Minibinder variants against a Chloroflexota SpoVT-AbrB domain protein

The target was a SpoVT-AbrB domain-containing protein from Chloroflexota, possibly just one domain of the full protein. Its site combined strands with short helical stretches and the adjoining loops. The structures and shifts in binding described here were all computed, and none was measured.

Target sequence: MPQLEKGGKWVFGWSIVGVGGEIAIPPAAFSEYGFRVGSEVLFLRGSRRSGGLIIGLPERLAQSKISLQSRVIEQGCIEAGGRIKIPEIAGVNPGSRLLVVRGSRLALSFLAYGPIVEIAQNHPEIEIFV

The starting design was a 76-residue minibinder: QHYTFAELIRRARRLLRRFRRSPRFHRIFSRMLRRFERRGRRRGGRGLSPEELQRMAAFVRFMARLGREAEREAQQ

Computed backbone of the complex, before any changes:
């Protein structure tokens, strides 16, 4: 289900945070953002409007014009199966359901709340990744 | 654009010294640097693969940008 509204964000699916704090990156997003098993990534703080977090490759984030000082909160490494452990400082609890969307073209967004999350809750056909 | 592992390590350590008064910079990037150093040693002394060197080079470029941003913000 790529777009829920015309002109809206591309939705890759839901990711459920596991008991160990791990999430799966949806395969389509994994491919689009150039992730590989073993990739070093950066976690960025989610927006005030949507919470959650953002994950990106350093080389892609280096191309952005946004300030990185206040947004980068931690780094991580993509593990087998396209999974990654969310840092505790991100404040995302196990069991949380995050909507995975194309945020900036440079980094992948995992949204906790907000308008698109509310819309997505009415679309049971959206794939859920565990 | 062909950096050796030794060149990248020297450059990363120079950045850590340069930005030694930024705990956030050190917290984020010292861990990354230690991980790259361990990977280099584990490959039986062969060092990092070309792909790993490319990722490390991207990391070092990102460290430099983050440090410069931290300096600009501290001077305001």
């Amino acid at each position: 289900m790529p777009q829920l509204e015309k002109g809206g964000k591309w939705v890759f699916g839901w990711s459920i945070v596991g008991v160990g704090g791990e999430i799966a990156i949806p395969p389509a997003a994994f491919s689009e953002y150039g992730f590989r098993v073993g990739s070093e990534v950066l976690f960025l703080r989610g927006s005030r409007r949507s919470g959650g977090l953002i994950i990106g490759l350093p080389e892609r984030l280096a191309q952005s014009k946004i300030s990185l000082q206040s947004r980068v909160i931690e780094q991580g490494c993509i593990e087998a199966g396209g999974r990654i452990k969310i840092p505790e400082i991100a404040g995302v609890n196990p069991g949380s359901r995050l909507l995975v969307v194309r945020g900036s073209r440079l980094a992948l967004s995992f949204l906790a709340y907000g308008p698109i999350v509310e819309i997505a809750q009415n679309h049971p056909e959206i794939e859920i990744f565990v | 654009q062909h950096y050796t592992f030794a060149e990248l390590i020297r450059r990363a350590r120079r950045l850590l010294r340069r930005f030694r008064r930024s705990p956030r910079f050190h917290r984020i990037f010292s861990r990354m640097l230690r991980r790259f150093e361990r990977r280099g040693r584990r490959r039986g002394g062969r060092g990092l693969s070309p792909e790993e060197l490319q990722r490390m080079a991207a990391f070092v470029r990102f460290m430099a940008r983050l440090g410069r941003e931290a300096e600009r913000e501290a001077q305001q």

The binder's second helix lay along the target's strands, near E40, L42, E74 and Q75. Its third helix faced the target's stretch from P58 to Q69. Every change was made in the binder, and each mutant was built from and compared with the reference, meaning the best design up to that point.

The first mutant combined E69V and E73N, and the model suggested that it impaired binding. Both positions sat in the third helix, where E69 had hydrogen-bonded to the backbone of target L68 and Q69, and E73 had bonded to target S67 and rested against Q69. The mutant could not be placed reliably on the target. Valine has no side-chain group to accept a hydrogen bond and asparagine has less reach than glutamate, so either could have been responsible. The starting design remained the reference.

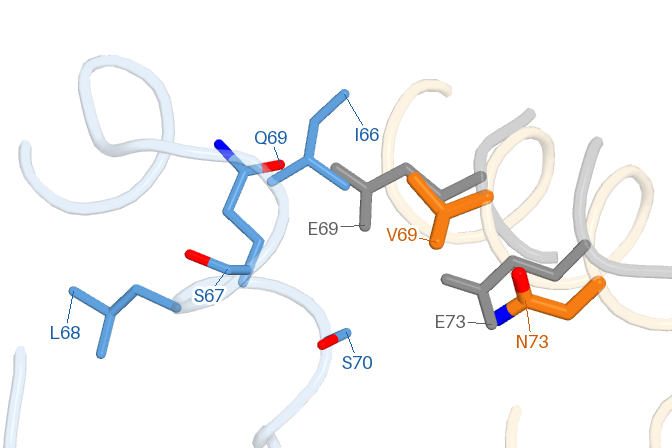
E69V and E73N beside target S67, L68 and Q69, with old side chains in gray, new ones in orange and target residues in blue. Only one of the repeated predictions is pictured each time, with dashes for its possible hydrogen bonds; only those that persist from model to model count as bonds in the text.

For A58V with R65H, predicted affinity went down. In the third helix, A58 had touched target E59, while R65 had lain against target L68 and hydrogen-bonded to the backbone of L61, A62, S64 and I66. No dependable bound structure emerged, and the pair was dropped. Histidine was probably too short to reach that run of backbone carbonyls, though the bulkier valine may also have crowded its spot.

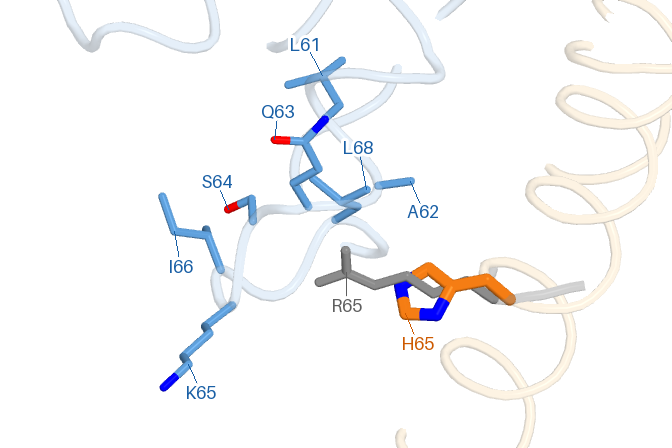
R65H near target L61, A62, S64, I66 and L68.

With R31K and Q54R, the binder was predicted to grip the target better. Position 31 in the second helix traded a salt bridge with target E74 for packing against Q75. Position 54 in the third helix made no lasting contact in either form. Elsewhere, binder I28 settled onto target E74 and Q75, and F62 reached target L61, while E73 stopped packing against Q69. Closer packing may have outweighed the lost salt bridge, but neither change was tested alone. This mutant became the reference.

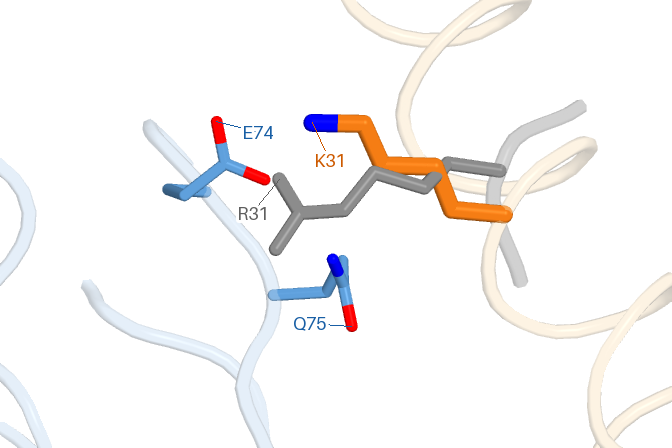
R31K beside target E74 and Q75.

Modeling R55Q together with F62L pointed to weaker binding. In the third helix, Q55 removed a close approach of like charges with target R36 and packed against E59, which looked helpful. F62, however, had covered a largely nonpolar patch of target L42, P58, L61, A62 and L68, whereas the leucine touched only L42 and Q69. Binder I28 also lost its packing, although L66 gained target V72. The reduced coverage of the patch was a plausible cause, and neither change was kept.

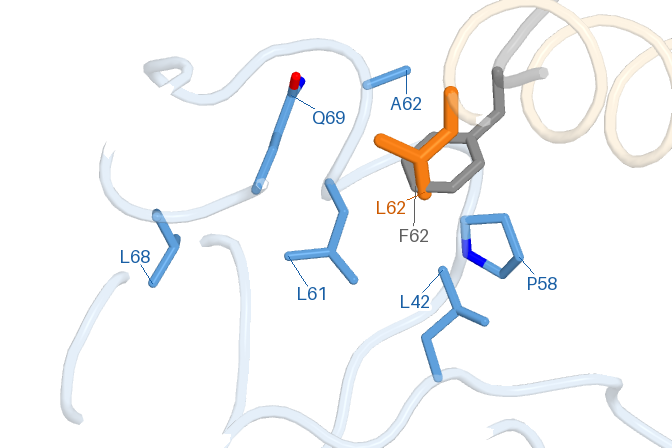
F62L among target L42, P58, L61, A62, L68 and Q69.

I28V on its own sent predicted affinity sharply down. The isoleucine, in the second helix, had packed against target E74 and Q75, and with valine the binder had no trustworthy placement. The two side chains differ by a single carbon, which suggested that this contact needed the isoleucine's full reach. The reference kept I28.

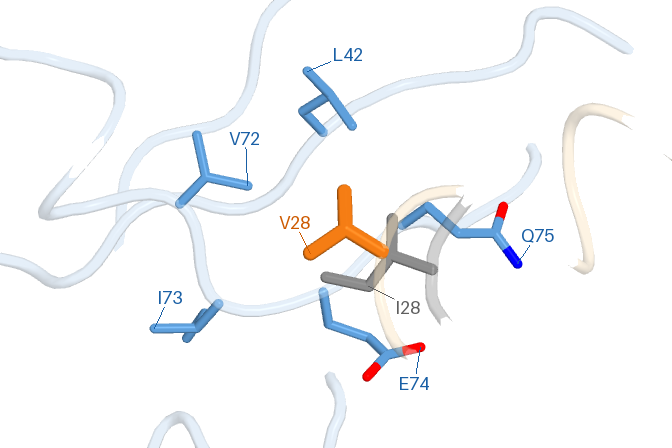
I28V facing target V72, E74 and Q75.

Carrying R38A and R65K, the binder had a poorer predicted grip. Position 38 in the second helix had no persistent contact before or after. R65 had hydrogen-bonded to the backbone of target A62, S64 and I66, and lysine retained only the S64 bond while packing against A62 and L68. The loss could have come from that altered bonding or from an indirect effect of R38A. The pair was set aside.

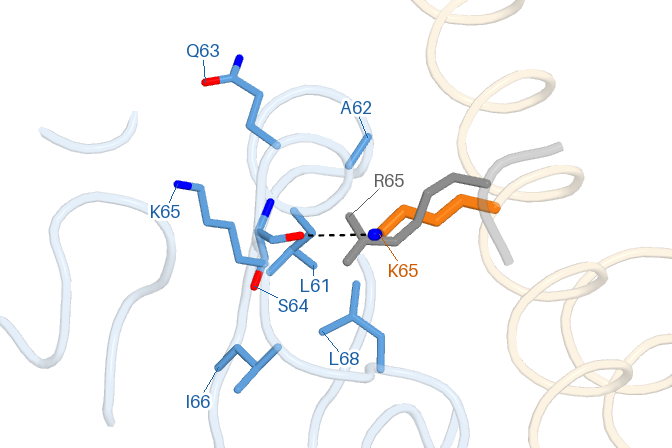
R65K near target A62, S64, I66 and L68.

The next model paired R42A with A58G, and it appeared to enhance binding. Position 42 lay in a binder loop and stayed clear of any steady contact. A58 had packed against target E59, and the glycine only grazed P58 and E59. These contacts did not explain the gain. Extra room for the third helix would fit the earlier setback with valine here, but both results involved a second change. R42A and A58G were carried forward.

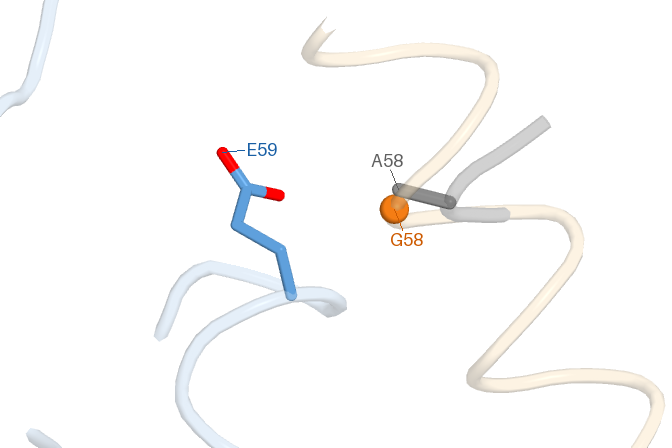
A58G beside target E59.

For R24N with I28M, computed affinity fell steeply. Both lay in the second helix, where R24 had hydrogen-bonded to the backbone of target V72 and I28 had rested on E74 and Q75. The mutant yielded no convincing complex. Asparagine may have fallen short of the backbone, and methionine replaced a compact, branched side chain with a flexible one. The reference stood.

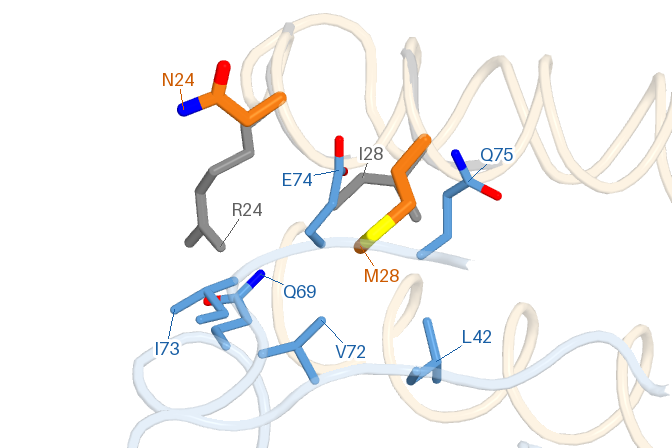
R24N and I28M, laid onto the earlier design's pose, near target V72, E74 and Q75.

With F62H and E69L, the binder was expected to hold the target much less well. F62 had spanned target L42, P58, L61, A62 and L68, and E69 had hydrogen-bonded to target S67 and the backbone of L68 and Q69. The model could not settle on a bound arrangement. The pair put a polar ring on a nonpolar patch and a nonpolar side chain where hydrogen bonds had been, so both were plausible culprits. It was discarded.

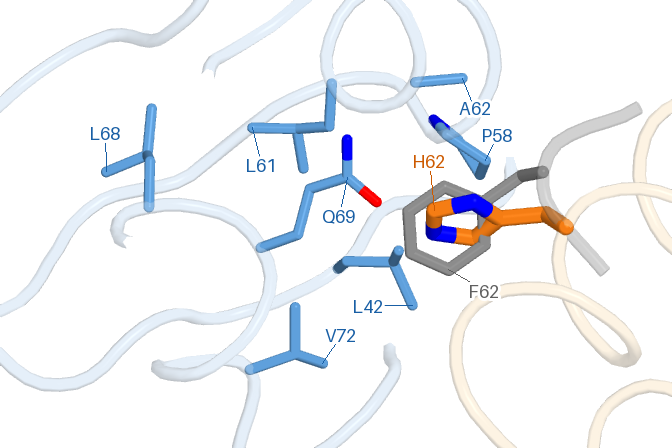
F62H among target L42, P58, L61, A62 and L68.

I28M was then modeled alone, and it appeared to weaken binding. Methionine kept the contacts with target E74 and Q75 and added L42 and V72, but binder R27 lost its salt bridge to E74. Touching more residues was therefore no guarantee of a better fit. Together with the valine result, this suggested that both the length and the shape of isoleucine mattered. The milder loss also implied that R24N had added to the damage in the earlier pair. I28 stayed.

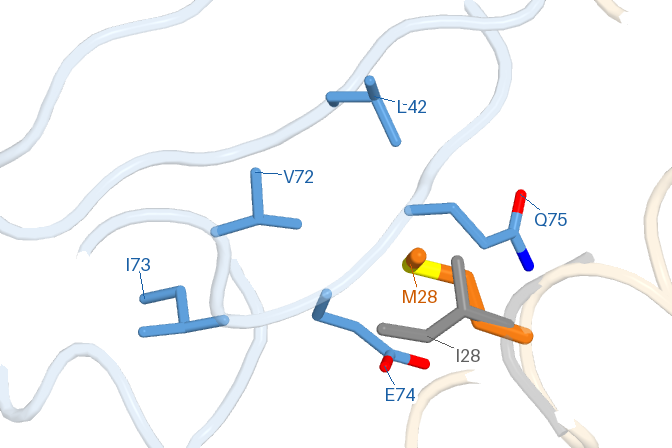
I28M near target L42, V72, E74 and Q75.

Predicted affinity for I28V with R55E was far lower. Glutamate at 55 could in principle have turned the repulsion from target R36 into an attraction, but no reliable structure was obtained to show it. I28V, which shortened the side chain lying on target E74 and Q75, had already unsettled an earlier reference by itself. The result thus said little about R55E, and neither change was adopted.

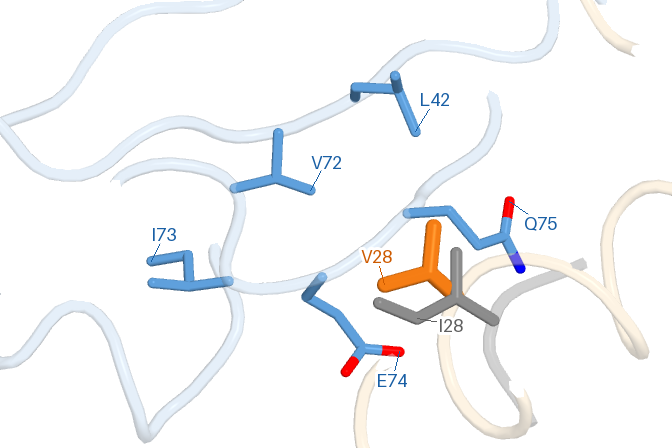
I28V next to target V72, E74 and Q75.

With R39H and E51W, the modeled grip was much worse. R39 in the second helix had formed a salt bridge with target E40 and a hydrogen bond to the backbone of G38. E51 in the third helix had formed a salt bridge with target R36. The binder's position became uncertain. Histidine, shorter and mostly uncharged, was probably a poor partner for E40, and the bulk of tryptophan may have contributed. The reference was unchanged.

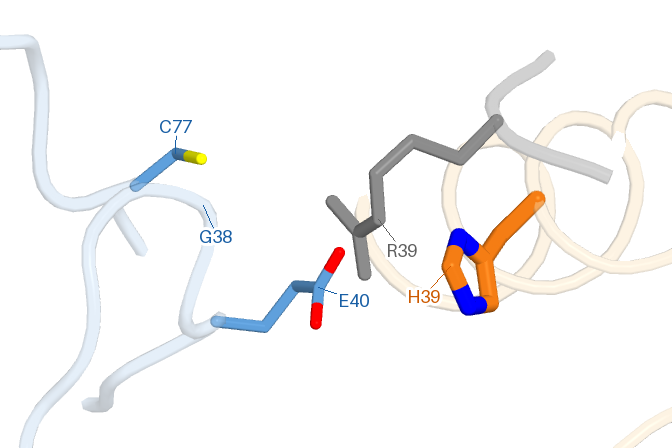
R39H near target G38, E40 and C77.

A mutant combining E51R and R65K appeared, in the model, to strengthen binding. Position 51 gave up its salt bridge with target R36 and instead packed against it, despite the like charges. K65 hydrogen-bonded to the backbone of target S64 and I66 and packed against A62, S64 and L68, losing the arginine's bond to A62. Arginines can stack on each other, which may have softened the repulsion, but the contacts gave no clear explanation. Since R65K had also been part of a losing pair, it could not be credited alone. Both changes entered the reference.

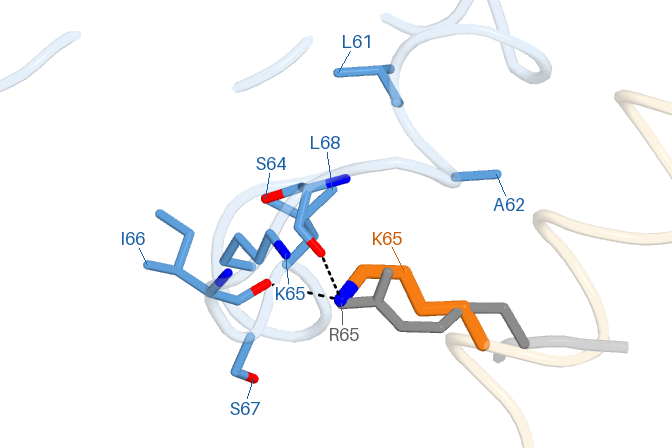
R65K beside target A62, S64, I66 and L68.

F62L by itself brought a large drop in predicted affinity. The leucine kept target L42 and P58 and picked up Q69, but lost L61, A62, L68 and V72. The second helix was affected too: despite some new contacts, F25 left target Q69 and V72, and I28 left Q75. The broad phenylalanine ring seemed both to fill the patch and to help seat the neighboring helix, so it was retained.

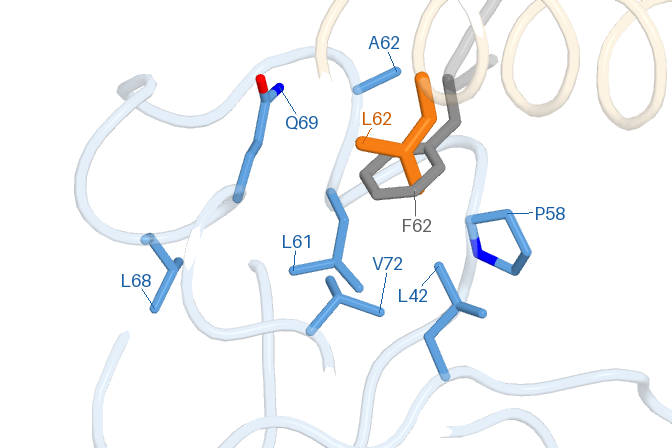
F62L amid target L42, P58, L61, A62, L68, Q69 and V72.

With F36Y and F62L together, the binder was predicted to grip far more weakly. F36 in the second helix had packed against target E40, and F62 had again covered the nonpolar patch. No credible bound structure resulted. Because F62L alone had been so costly on the same reference, the effect of the tyrosine's added hydroxyl could not be judged. The pair was rejected.

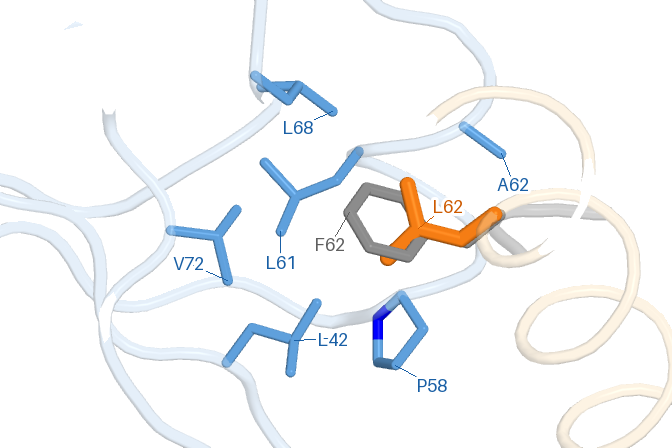
F62L facing target L42, P58, L61, A62, L68 and V72.

Modeled next was F25L, which appeared to improve binding. This second-helix residue packed against target Q69 and V72 both before and after, so the contacts alone did not account for the difference. Leucine may simply have fitted that space more comfortably than a rigid ring, and it generally suits helices well. The mutant became the reference.

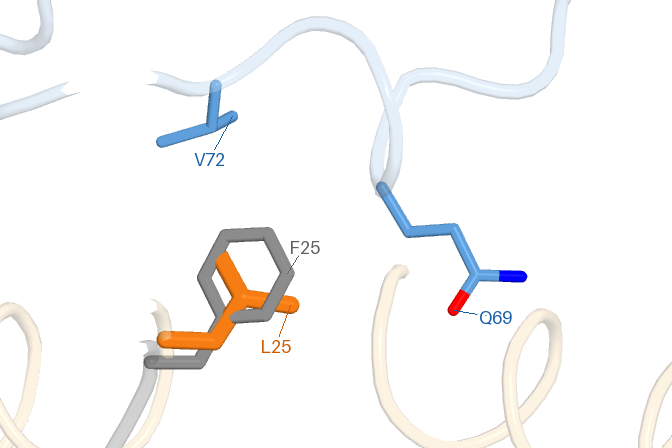
F25L against target Q69 and V72.

For M32H with R51T, predicted affinity was down by a wide margin. M32 in the second helix had lain across target E40, L42 and Q75, while histidine touched only E40. T51 lost contact with target R36. Binder L25 also slipped off target Q69 and R55 off G34 and L57, although F59 gained P58. A polar ring was probably a poor substitute for methionine over L42, but the two changes were not separated. Neither was kept.

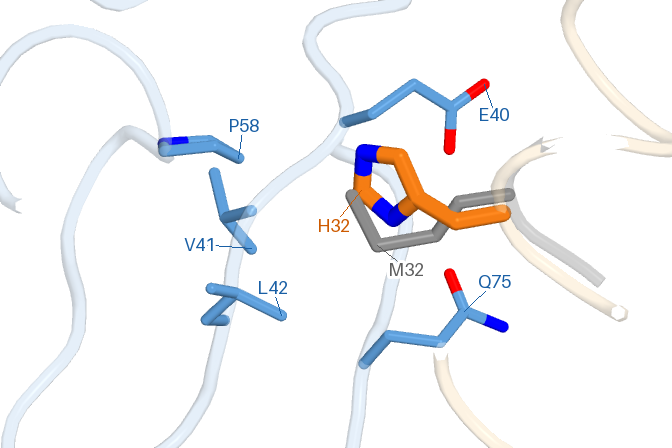
M32H near target E40, L42 and Q75.

With L25I and R35Y, the expected grip was also much weaker. Isoleucine at 25 kept target V72 but lost Q69. Tyrosine at 35, in the second helix, still packed against target E40 but could not form the arginine's salt bridge, and the bridge from binder R39 to E40 disappeared too. Binder R55 and E69 lost some packing, while K31 gained a salt bridge with target E74. Leaving E40 without its positive partners was a likely cost, though the branching of isoleucine may have mattered as well. The reference held.

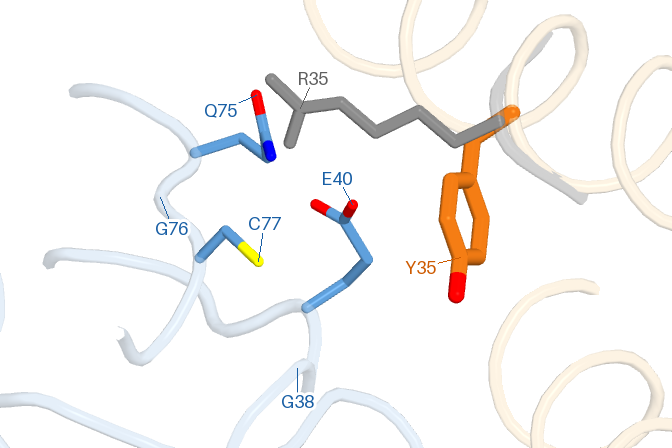
R35Y near target E40, Q75 and C77.

The best design overall was the reference reached with F25L, which also carried R31K, R42A, E51R, Q54R, A58G and R65K. It had a confidently modeled interface and was predicted to bind far better than the starting design.

Final sequence: QHYTFAELIRRARRLLRRFRRSPRLHRIFSKMLRRFERRGRARGGRGLSPRELRRMAGFVRFMAKLGREAEREAQQ

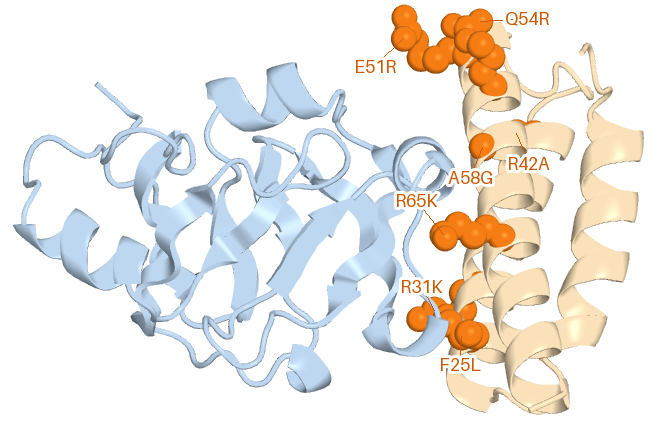
The whole final complex, with the target in pale blue, the binder in pale orange and side chains that differ from the start as orange spheres.

Overall, the predictions favored a binder that covered the target's nonpolar surface with closely fitting side chains. The clearest preferences, each backed by single changes, were phenylalanine at binder position 62 over target L42, P58, L61 and A62, isoleucine at 28 against target E74 and Q75, and leucine over phenylalanine at 25 against target Q69 and V72. Paired changes also pointed to methionine at 32 beside target L42 and a very small residue at 58.

Around that core, the models favored long polar side chains: arginines at binder positions 35 and 39 for target E40, lysine or arginine at 65 for the target backbone around S64 and I66, and glutamate at 69 for target S67 through Q69. They argued against shrinking F62, shortening or straightening I28, putting histidine at these contact positions, or making position 69 nonpolar, though the last two were seen only in pairs. Not every salt bridge was needed, since those from binder positions 31 and 51 were given up in mutants predicted to bind better.